The target is a DUF3303 domain-containing protein from Chloroflexota.

Target sequence: MPKYFMTWEVDPTRVPIDLKERSALWSGMMEMIKQQMKDGTTTEWGSFVGEAKGYSIGEQSEKELVKTLQQYYPYVTFEVHRVMTVDEMVEVIKSLGE

Starting binder: EIPFFIVTMDFGYAKALFRRALRRYRRHHHHHHHRRMRIARKVVRDTKKILREFIREAPKDKYLVKIAKKFLKALEELEREGR

Backbone model:
């Protein structure tokens, strides 16, 4: 299963100005994040305190990742990095010498 | 009871919106930037209300209250910079 590190950032021009709508938006996103962590597709999630941005780490297919990220459109932008672990890199290096 | 994640998200949002609006206002002095600045000031005022309410609820975690007070001071400073 592919592993990703990504940053997320709220687009302040897309988020509702109305306080009640925005609070509902934050609450809805938190519920989605909790579900993603419960089902194991997100293994770490963090919000930088006092910033409307943060990071997450998770594992899912590219197709499923795209579907997951679409749930946050257009309020959140993502910078997505596919990750190889140390063990995966060691395996690649070994295969090159074979 | 106001959850802290709403407090920190609203603060981050308000700060980002206000700084963006202020930068554009100072560069262009256009009618749309005046309106954007007015909206940003309103969002900051609303966020300050949330922060004050969170502090008044006196949540058990005193560390979160300390952070909320710092957020409130930061917004007050930001408003002064935008005058």
């Amino acid at each position: 299963m592919p592993k990703y590190f990504m940053t997320w950032e709220v687009d302040p021009t897309r988020v509702p100005i109305d306080l009640k709508e925005r609070s509902a938006l934050w609450s809805g996103m938190m519920e989605m994040i909790k579900q993603q962590m419960k089902d194991g597709t997100t293994t770490e999630w963090g919000s930088f305190v006092g910033e409307a941005k943060g990071y997450s780490i998770g594992e899912q297919s590219e197709k499923e990742l795209v579907k997951t990220l679409q749930q946050y459109y257009p309020y959140v932008t993502f910078e997505v990095h596919r990750v190889m672990t140390v063990d995966e890199m060691v395996e690649v290096i070994k295969s090159l010498g074979e | 009871e106001i959850p802290f994640f709403i407090v920190t998200m609203d603060f981050g949002y308000a700060k980002a919106l206000f700084r963006r609006a202020l930068r554009r206002y100072r560069r262009h002095h256009h009618h749309h930037h005046h309106r954007r600045m007015r909206i940003a000031r309103k969002v900051v005022r609303d966020t300050k209300k949330i922060l004050r309410e969170f502090i008044r609820e006196a949540p058990k975690d005193k560390y979160l209250v300390k952070i909320a007070k710092k957020f409130l001071k930061a917004l007050e400073e930001l408003e002064r910079e935008g005058r």

All structures and binding effects described here are computed, not measured.

The first variant swaps D10P and F11L into the binder's first helix, where Asp10 forms a salt bridge with target Arg22 and a hydrogen bond with target Trp26, and Phe11 rests on target Gly50. The pair makes for a far worse predicted binder. Proline loses both polar links and probably distorts the helix; Leu11 still meets Gly50.

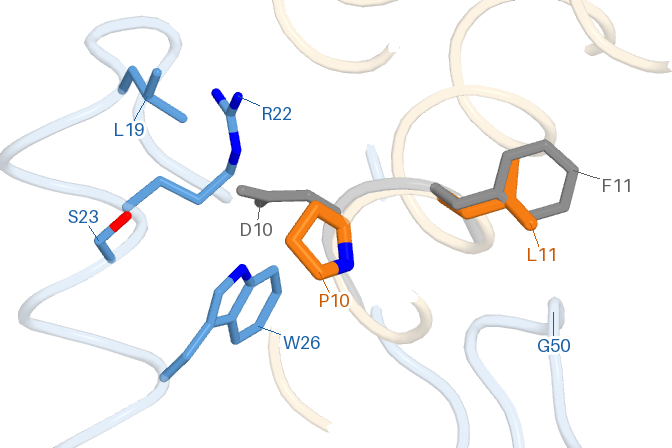
D10P and F11L near target Arg22, Trp26 and Gly50, with old side chains gray, new ones orange and target residues blue. Dashes in these pictures mark polar contacts in a single prediction; a bond that most other predictions lack is treated as absent in the text.

F5W, M9I and G12I replace two binder residues lying against target Trp26 and a glycine skimming target Gly50 to Ala52. Once they are introduced, the modelled interaction weakens. Trp5 trades target Trp26 for Trp45 and Ser47, and Ile9 trades target Trp8 for Val10, suggesting that the helix sits differently.

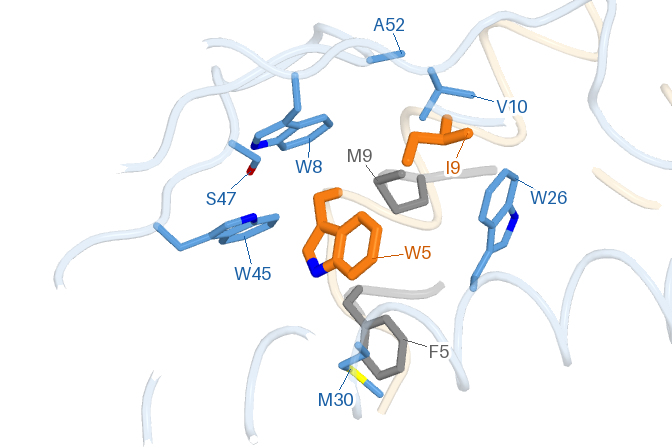
M9I and F5W among target Trp8, Trp26 and Trp45.

M9R, F11L and Y13G alter the binder's contacts with target Trp8, Gly50 and Pro12, respectively, among others. Predicted engagement falls sharply. No reliable binding arrangement emerges, plausibly because a charge enters a nonpolar site while an aromatic ring disappears.

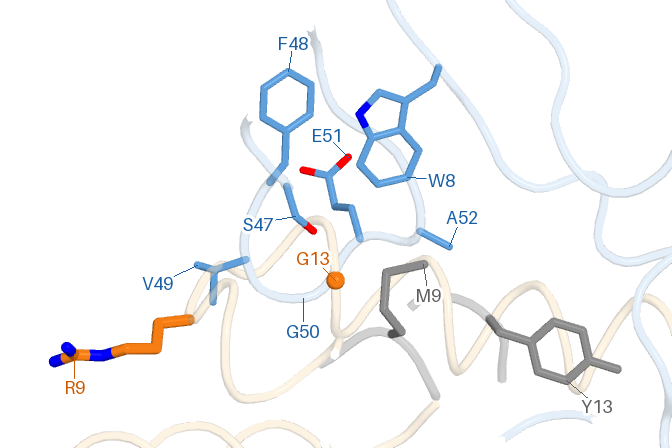
M9R and Y13G, overlaid on the earlier pose, near target Trp8 and Ala52.

I6V and M9F change binder residues touching target Trp26, and L17V one touching target Pro12. They leave the computed hold much looser. Both valines hardly reach the target, and Phe9 leaves target Trp8 and Ala52 for Met30, Trp45 and Ser47, perhaps fitting poorly where flexible methionine sits.

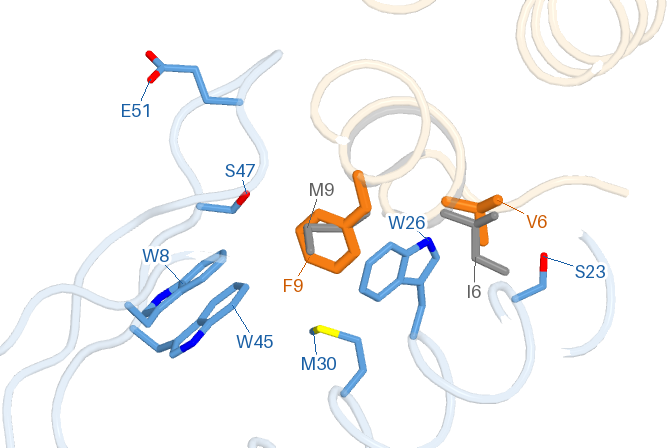
M9F and I6V beside target Ser23, Trp26 and Trp45.

F11W, L17M and I50M replace the binder's contacts with target Gly50, Pro12 and Leu19. In silico, affinity declines steeply. The binder cannot be placed with confidence, so contacts offer no explanation.

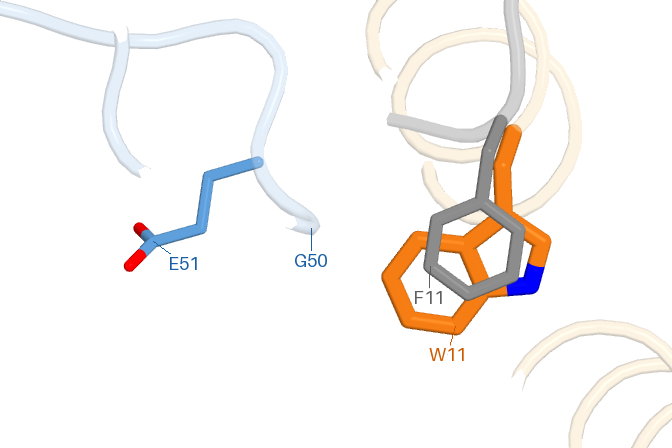
F11W beside target Gly50 and Glu51.

I6E and Y13F change two binder residues against target Trp26; Tyr13 also covers target Pro12, Val15 and Arg22. Predicted affinity increases, and this becomes the best design so far. Glu6 keeps the Trp26 contact and adds hydrogen bonds to target Ser23 and Ser27, while Phe13 retains all its partners but Trp26. Pairing with the serines may help, though neither swap is tested alone.

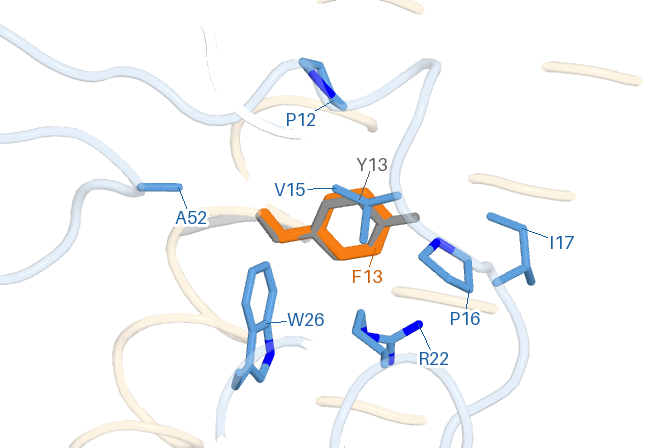
Y13F among target Pro12, Val15, Arg22 and Trp26.

On that background, F11Y, I39A and I67G alter residues that meet target Gly50, Ile17 and, faintly, Val49. They make for a worse predicted binder. Tyr11 stays on Gly50, but Ala39 scarcely reaches Ile17 and Gly67 has no lasting contact; glycine may also destabilize the binder's third helix.

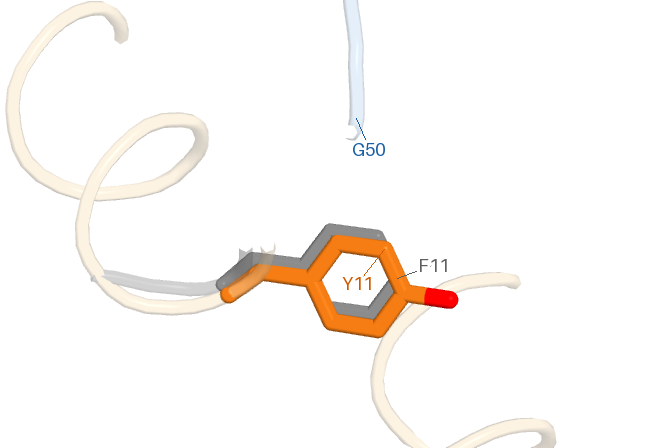
F11Y beside target Gly50.

R24E and H32R change binder positions with no lasting target contact. With both in place, the modelled interaction persists about unaltered. The new side chains also stay clear of the target, which probably explains the tolerance. Neither is kept.

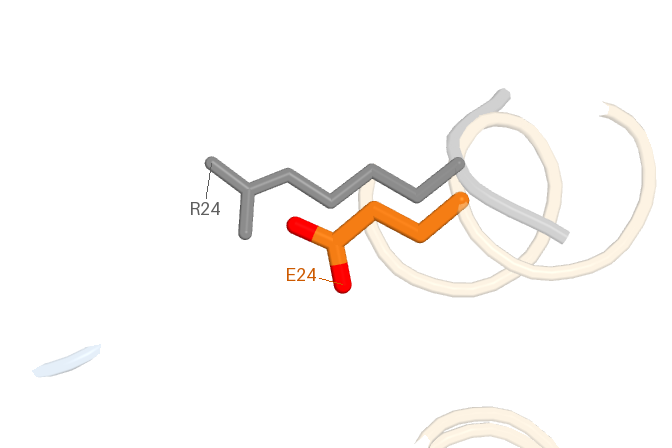
R24E, with no target residue close enough to draw.

F13D replaces the binder's ring over target Pro12, Val15 and Arg22, and I50V shortens its contact with target Leu19. Computed engagement is greatly reduced, and no dependable pose remains. A small charged group is probably a poor substitute on this largely nonpolar patch.

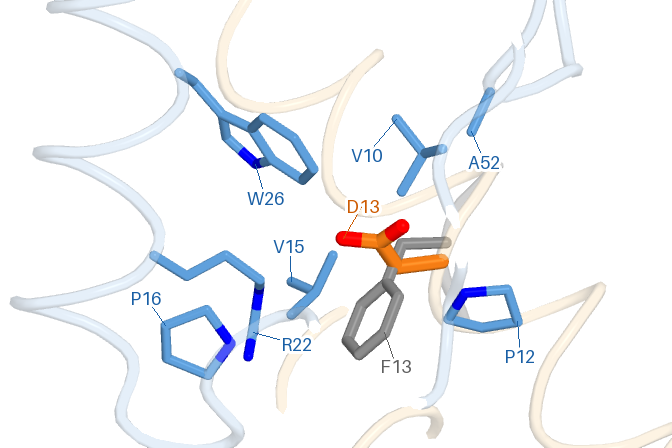
F13D, overlaid on the earlier pose, near target Pro12, Val15 and Arg22.

D10Q, F13Y and L17A change the binder's salt bridge to target Arg22 and two residues over target Pro12. They leave the predicted hold looser. Gln10 hydrogen-bonds to target Arg22 and Ser23, Tyr13 regains target Trp26, and Ala17 only grazes Pro12. Losing the charge pair and leucine's bulk may outweigh the gains.

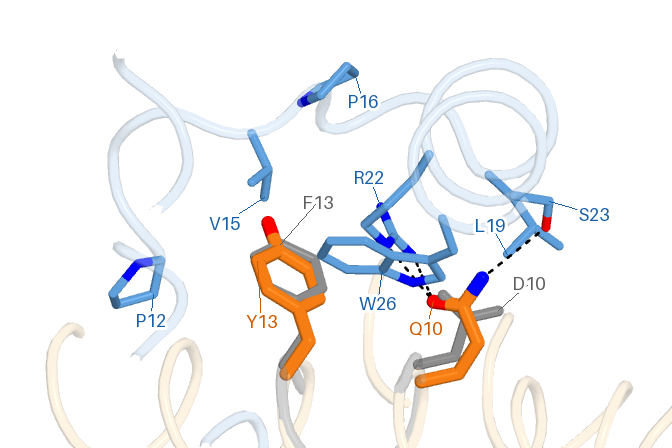
F13Y and D10Q near target Pro12, Arg22, Ser23 and Trp26.

E6I, L17V and I50E replace the binder's links to target Ser23 and Ser27, Pro12, and Leu19, respectively. Computed affinity is on par with the best design so far, which stands. Ile6 loses the serine bonds, Val17 barely reaches Pro12, and Glu50 still meets Leu19. Binder Thr8 regains a hydrogen bond to the backbone of target Gly50, possibly compensating.

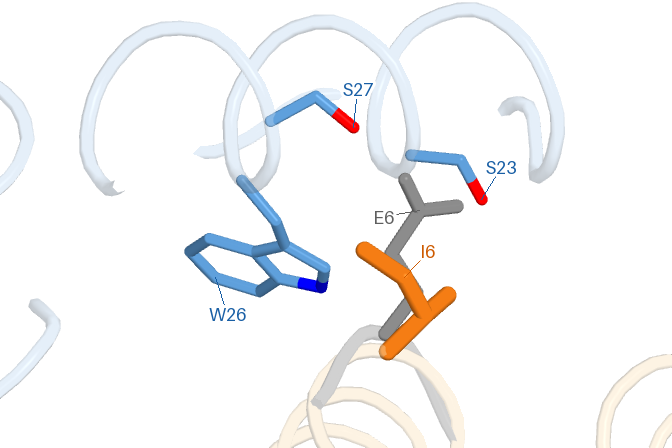
E6I beside target Ser23, Trp26 and Ser27.

F11Y, L17W and R20V alter binder residues resting on target Gly50, Pro12 and Thr13. Expected affinity decreases. Trp17 spreads across target Pro12, Thr13 and Ile17, while Val20 loses touch. That loss may matter, as may Tyr11, which also appears in an earlier weaker variant.

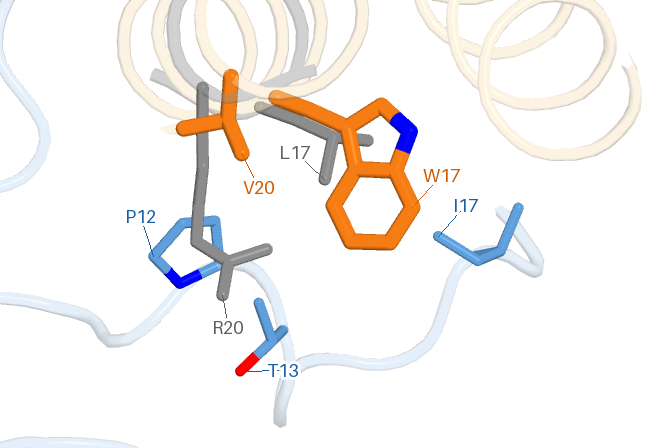
L17W and R20V near target Pro12, Thr13 and Ile17.

T8N, H32R and I39R change a binder threonine grazing target Gly50, a histidine away from the interface, and an isoleucine against target Ile17. They make for a better predicted binder, and all are carried forward. Asn8 hydrogen-bonds to target Ser47 and the backbone of Phe48, Gly50 and Glu51, and lies against Val49. Its amide, both donor and acceptor, suits this loop and is the likeliest cause, since Arg32 and Arg39 make little or no contact, but no variant isolates it.

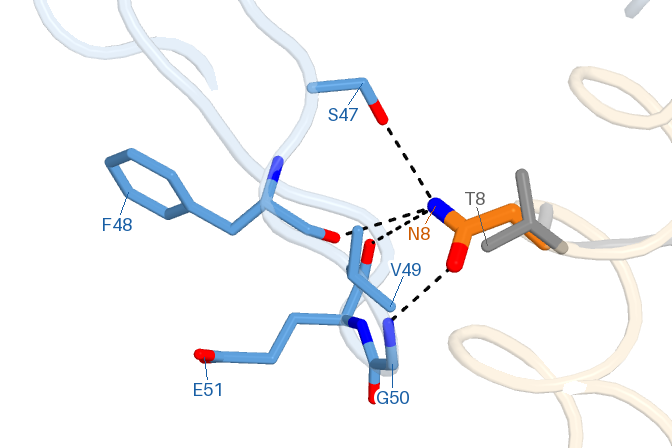
T8N beside target Ser47 through Glu51.

E6K and L17F replace the binder's partner for target Ser23 and Ser27 and its leucine on target Pro12. Once they are introduced, the modelled interaction stays about the same, and neither is kept. Lys6 bonds to the same serines, suggesting that the sign of the charge matters little, and Phe17 adds target Ile17 without evident benefit.

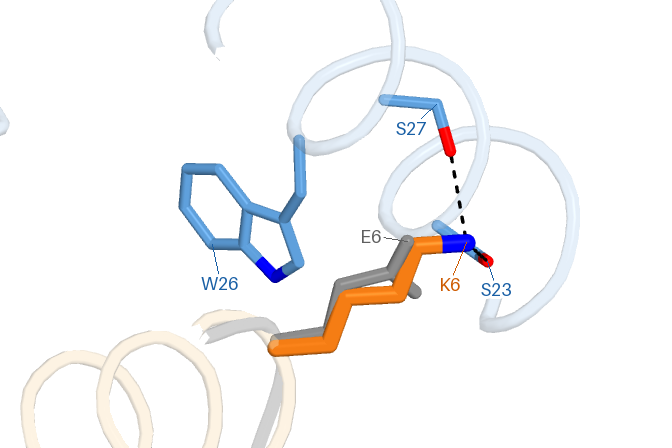
E6K beside target Ser23, Trp26 and Ser27.

D10H, R20E and V43H change the binder's salt bridge to target Arg22 and its contacts with target Thr13 and Ile17. Predicted engagement drops far below the best design so far. His10 bonds to target Ser23 and Trp26, Glu20 loses Thr13, and His43 stays on Ile17. The missing salt bridge is again a plausible cost.

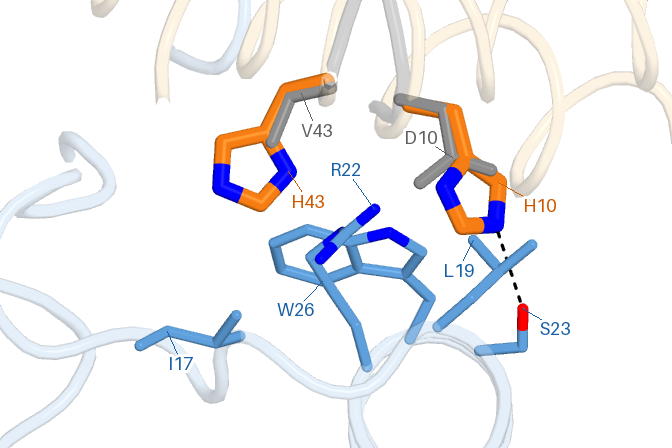
D10H and V43H near target Ile17, Arg22 and Trp26.

G12I, V43L and F71H alter the binder's glycine beside target Gly50 to Ala52, its valine on target Ile17, and its ring on target Val49 and Gly50. They leave the computed hold far looser. Ile12 presses on Ala52, Leu43 leaves Ile17, and His71 loses Val49. Binder Asn8 also loses its bonds to target Ser47 and Phe48, so bulk at position 12 may push the helix off the loop.

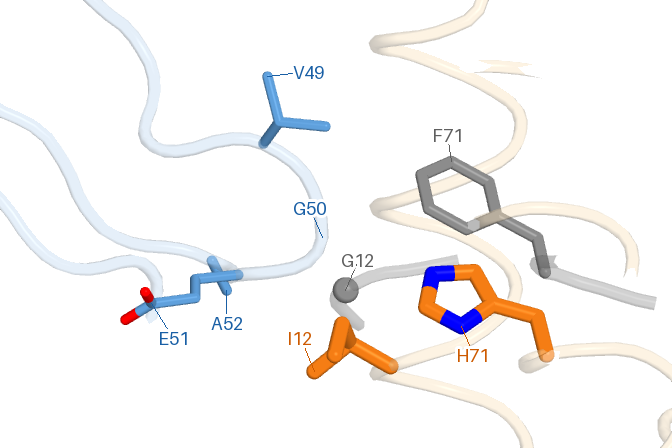
G12I and F71H beside target Val49 through Ala52.

N8I and F13Y change the binder's amide bonded to that loop and its ring over target Pro12. In silico, affinity declines sharply. Ile8 only brushes target Ser47 and Gly50, whereas Tyr13 keeps the ring's contacts and adds target Trp26. This points to the lost hydrogen bonds, though tyrosine may contribute.

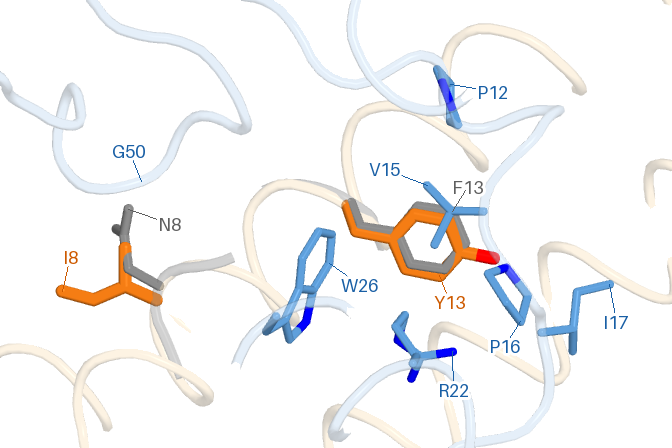
F13Y and N8I near target Pro12, Trp26 and Gly50.

R20L and I67F replace the binder's contacts with target Thr13 and Val49. Predicted affinity decreases greatly. With no trustworthy pose, the cause remains unclear.

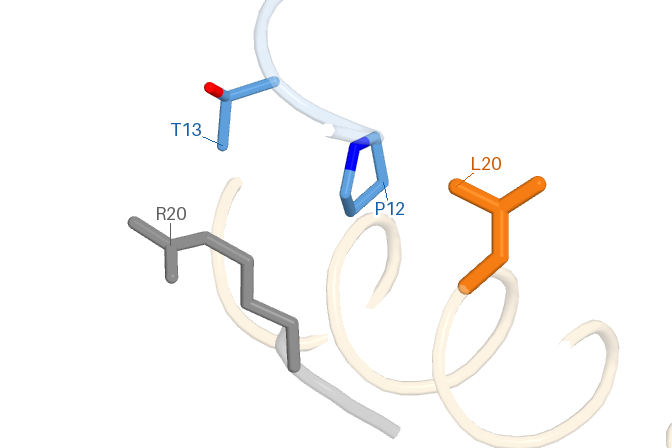
R20L, overlaid on the earlier pose, near target Pro12 and Thr13.

F5V and D10Y change the binder's ring against target Trp26, Met30 and Trp45 and its salt bridge to target Arg22. They make for a worse predicted binder. Val5 loses contact, and Tyr10 meets target Leu19, Ser23 and Trp26 without the charge pair. Binder Glu6 also loses its serine bonds, so several losses probably add up.

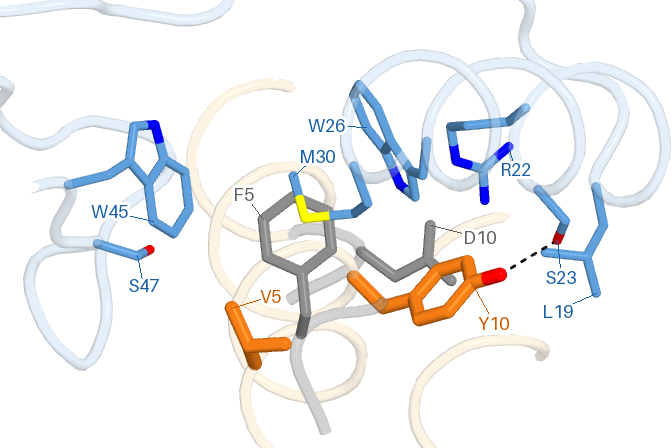
D10Y and F5V near target Arg22, Trp26, Met30 and Trp45.

The best design overall carries I6E, T8N, Y13F, H32R and I39R. It is predicted to bind far better than the start, with a confidently modelled interface.

Final binder: EIPFFEVNMDFGFAKALFRRALRRYRRHHHHRHHRRMRRARKVVRDTKKILREFIREAPKDKYLVKIAKKFLKALEELEREGR

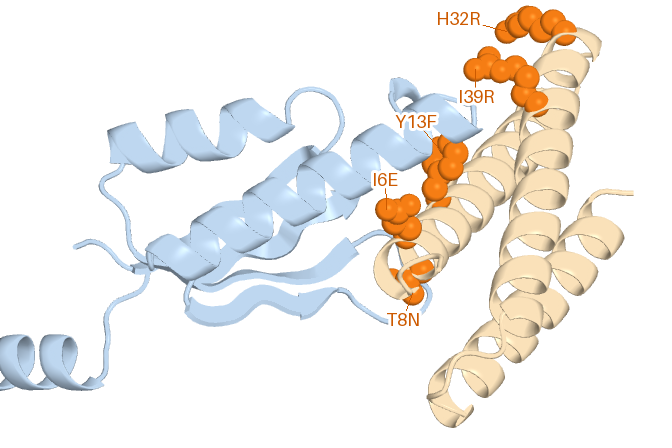
The final complex, with the target pale blue, the binder pale orange and side chains that differ from the start as orange spheres.

The predictions favor an interface carried by the binder's first helix, though swaps made in groups leave each position's role an inference. They favor asparagine at 8 for the target's Ser47 to Glu51 stretch and aspartate at 10 for target Arg22. Binder Phe5 and Met9 supply nonpolar bulk around target Trp26, and an aromatic ring at 13 covers target Pro12 and Val15. Position 6 reaches the target's serines with either glutamate or lysine, and 17 accepts several hydrophobic side chains. At the edges, the models favor keeping binder Phe11, Ile67 and Phe71 by target Val49 and Gly50, and Arg20 by target Thr13. They disfavor proline in the first helix, bulk at 12, charge at 9 or 13, and giving up either the amide at 8 or the salt bridge at 10.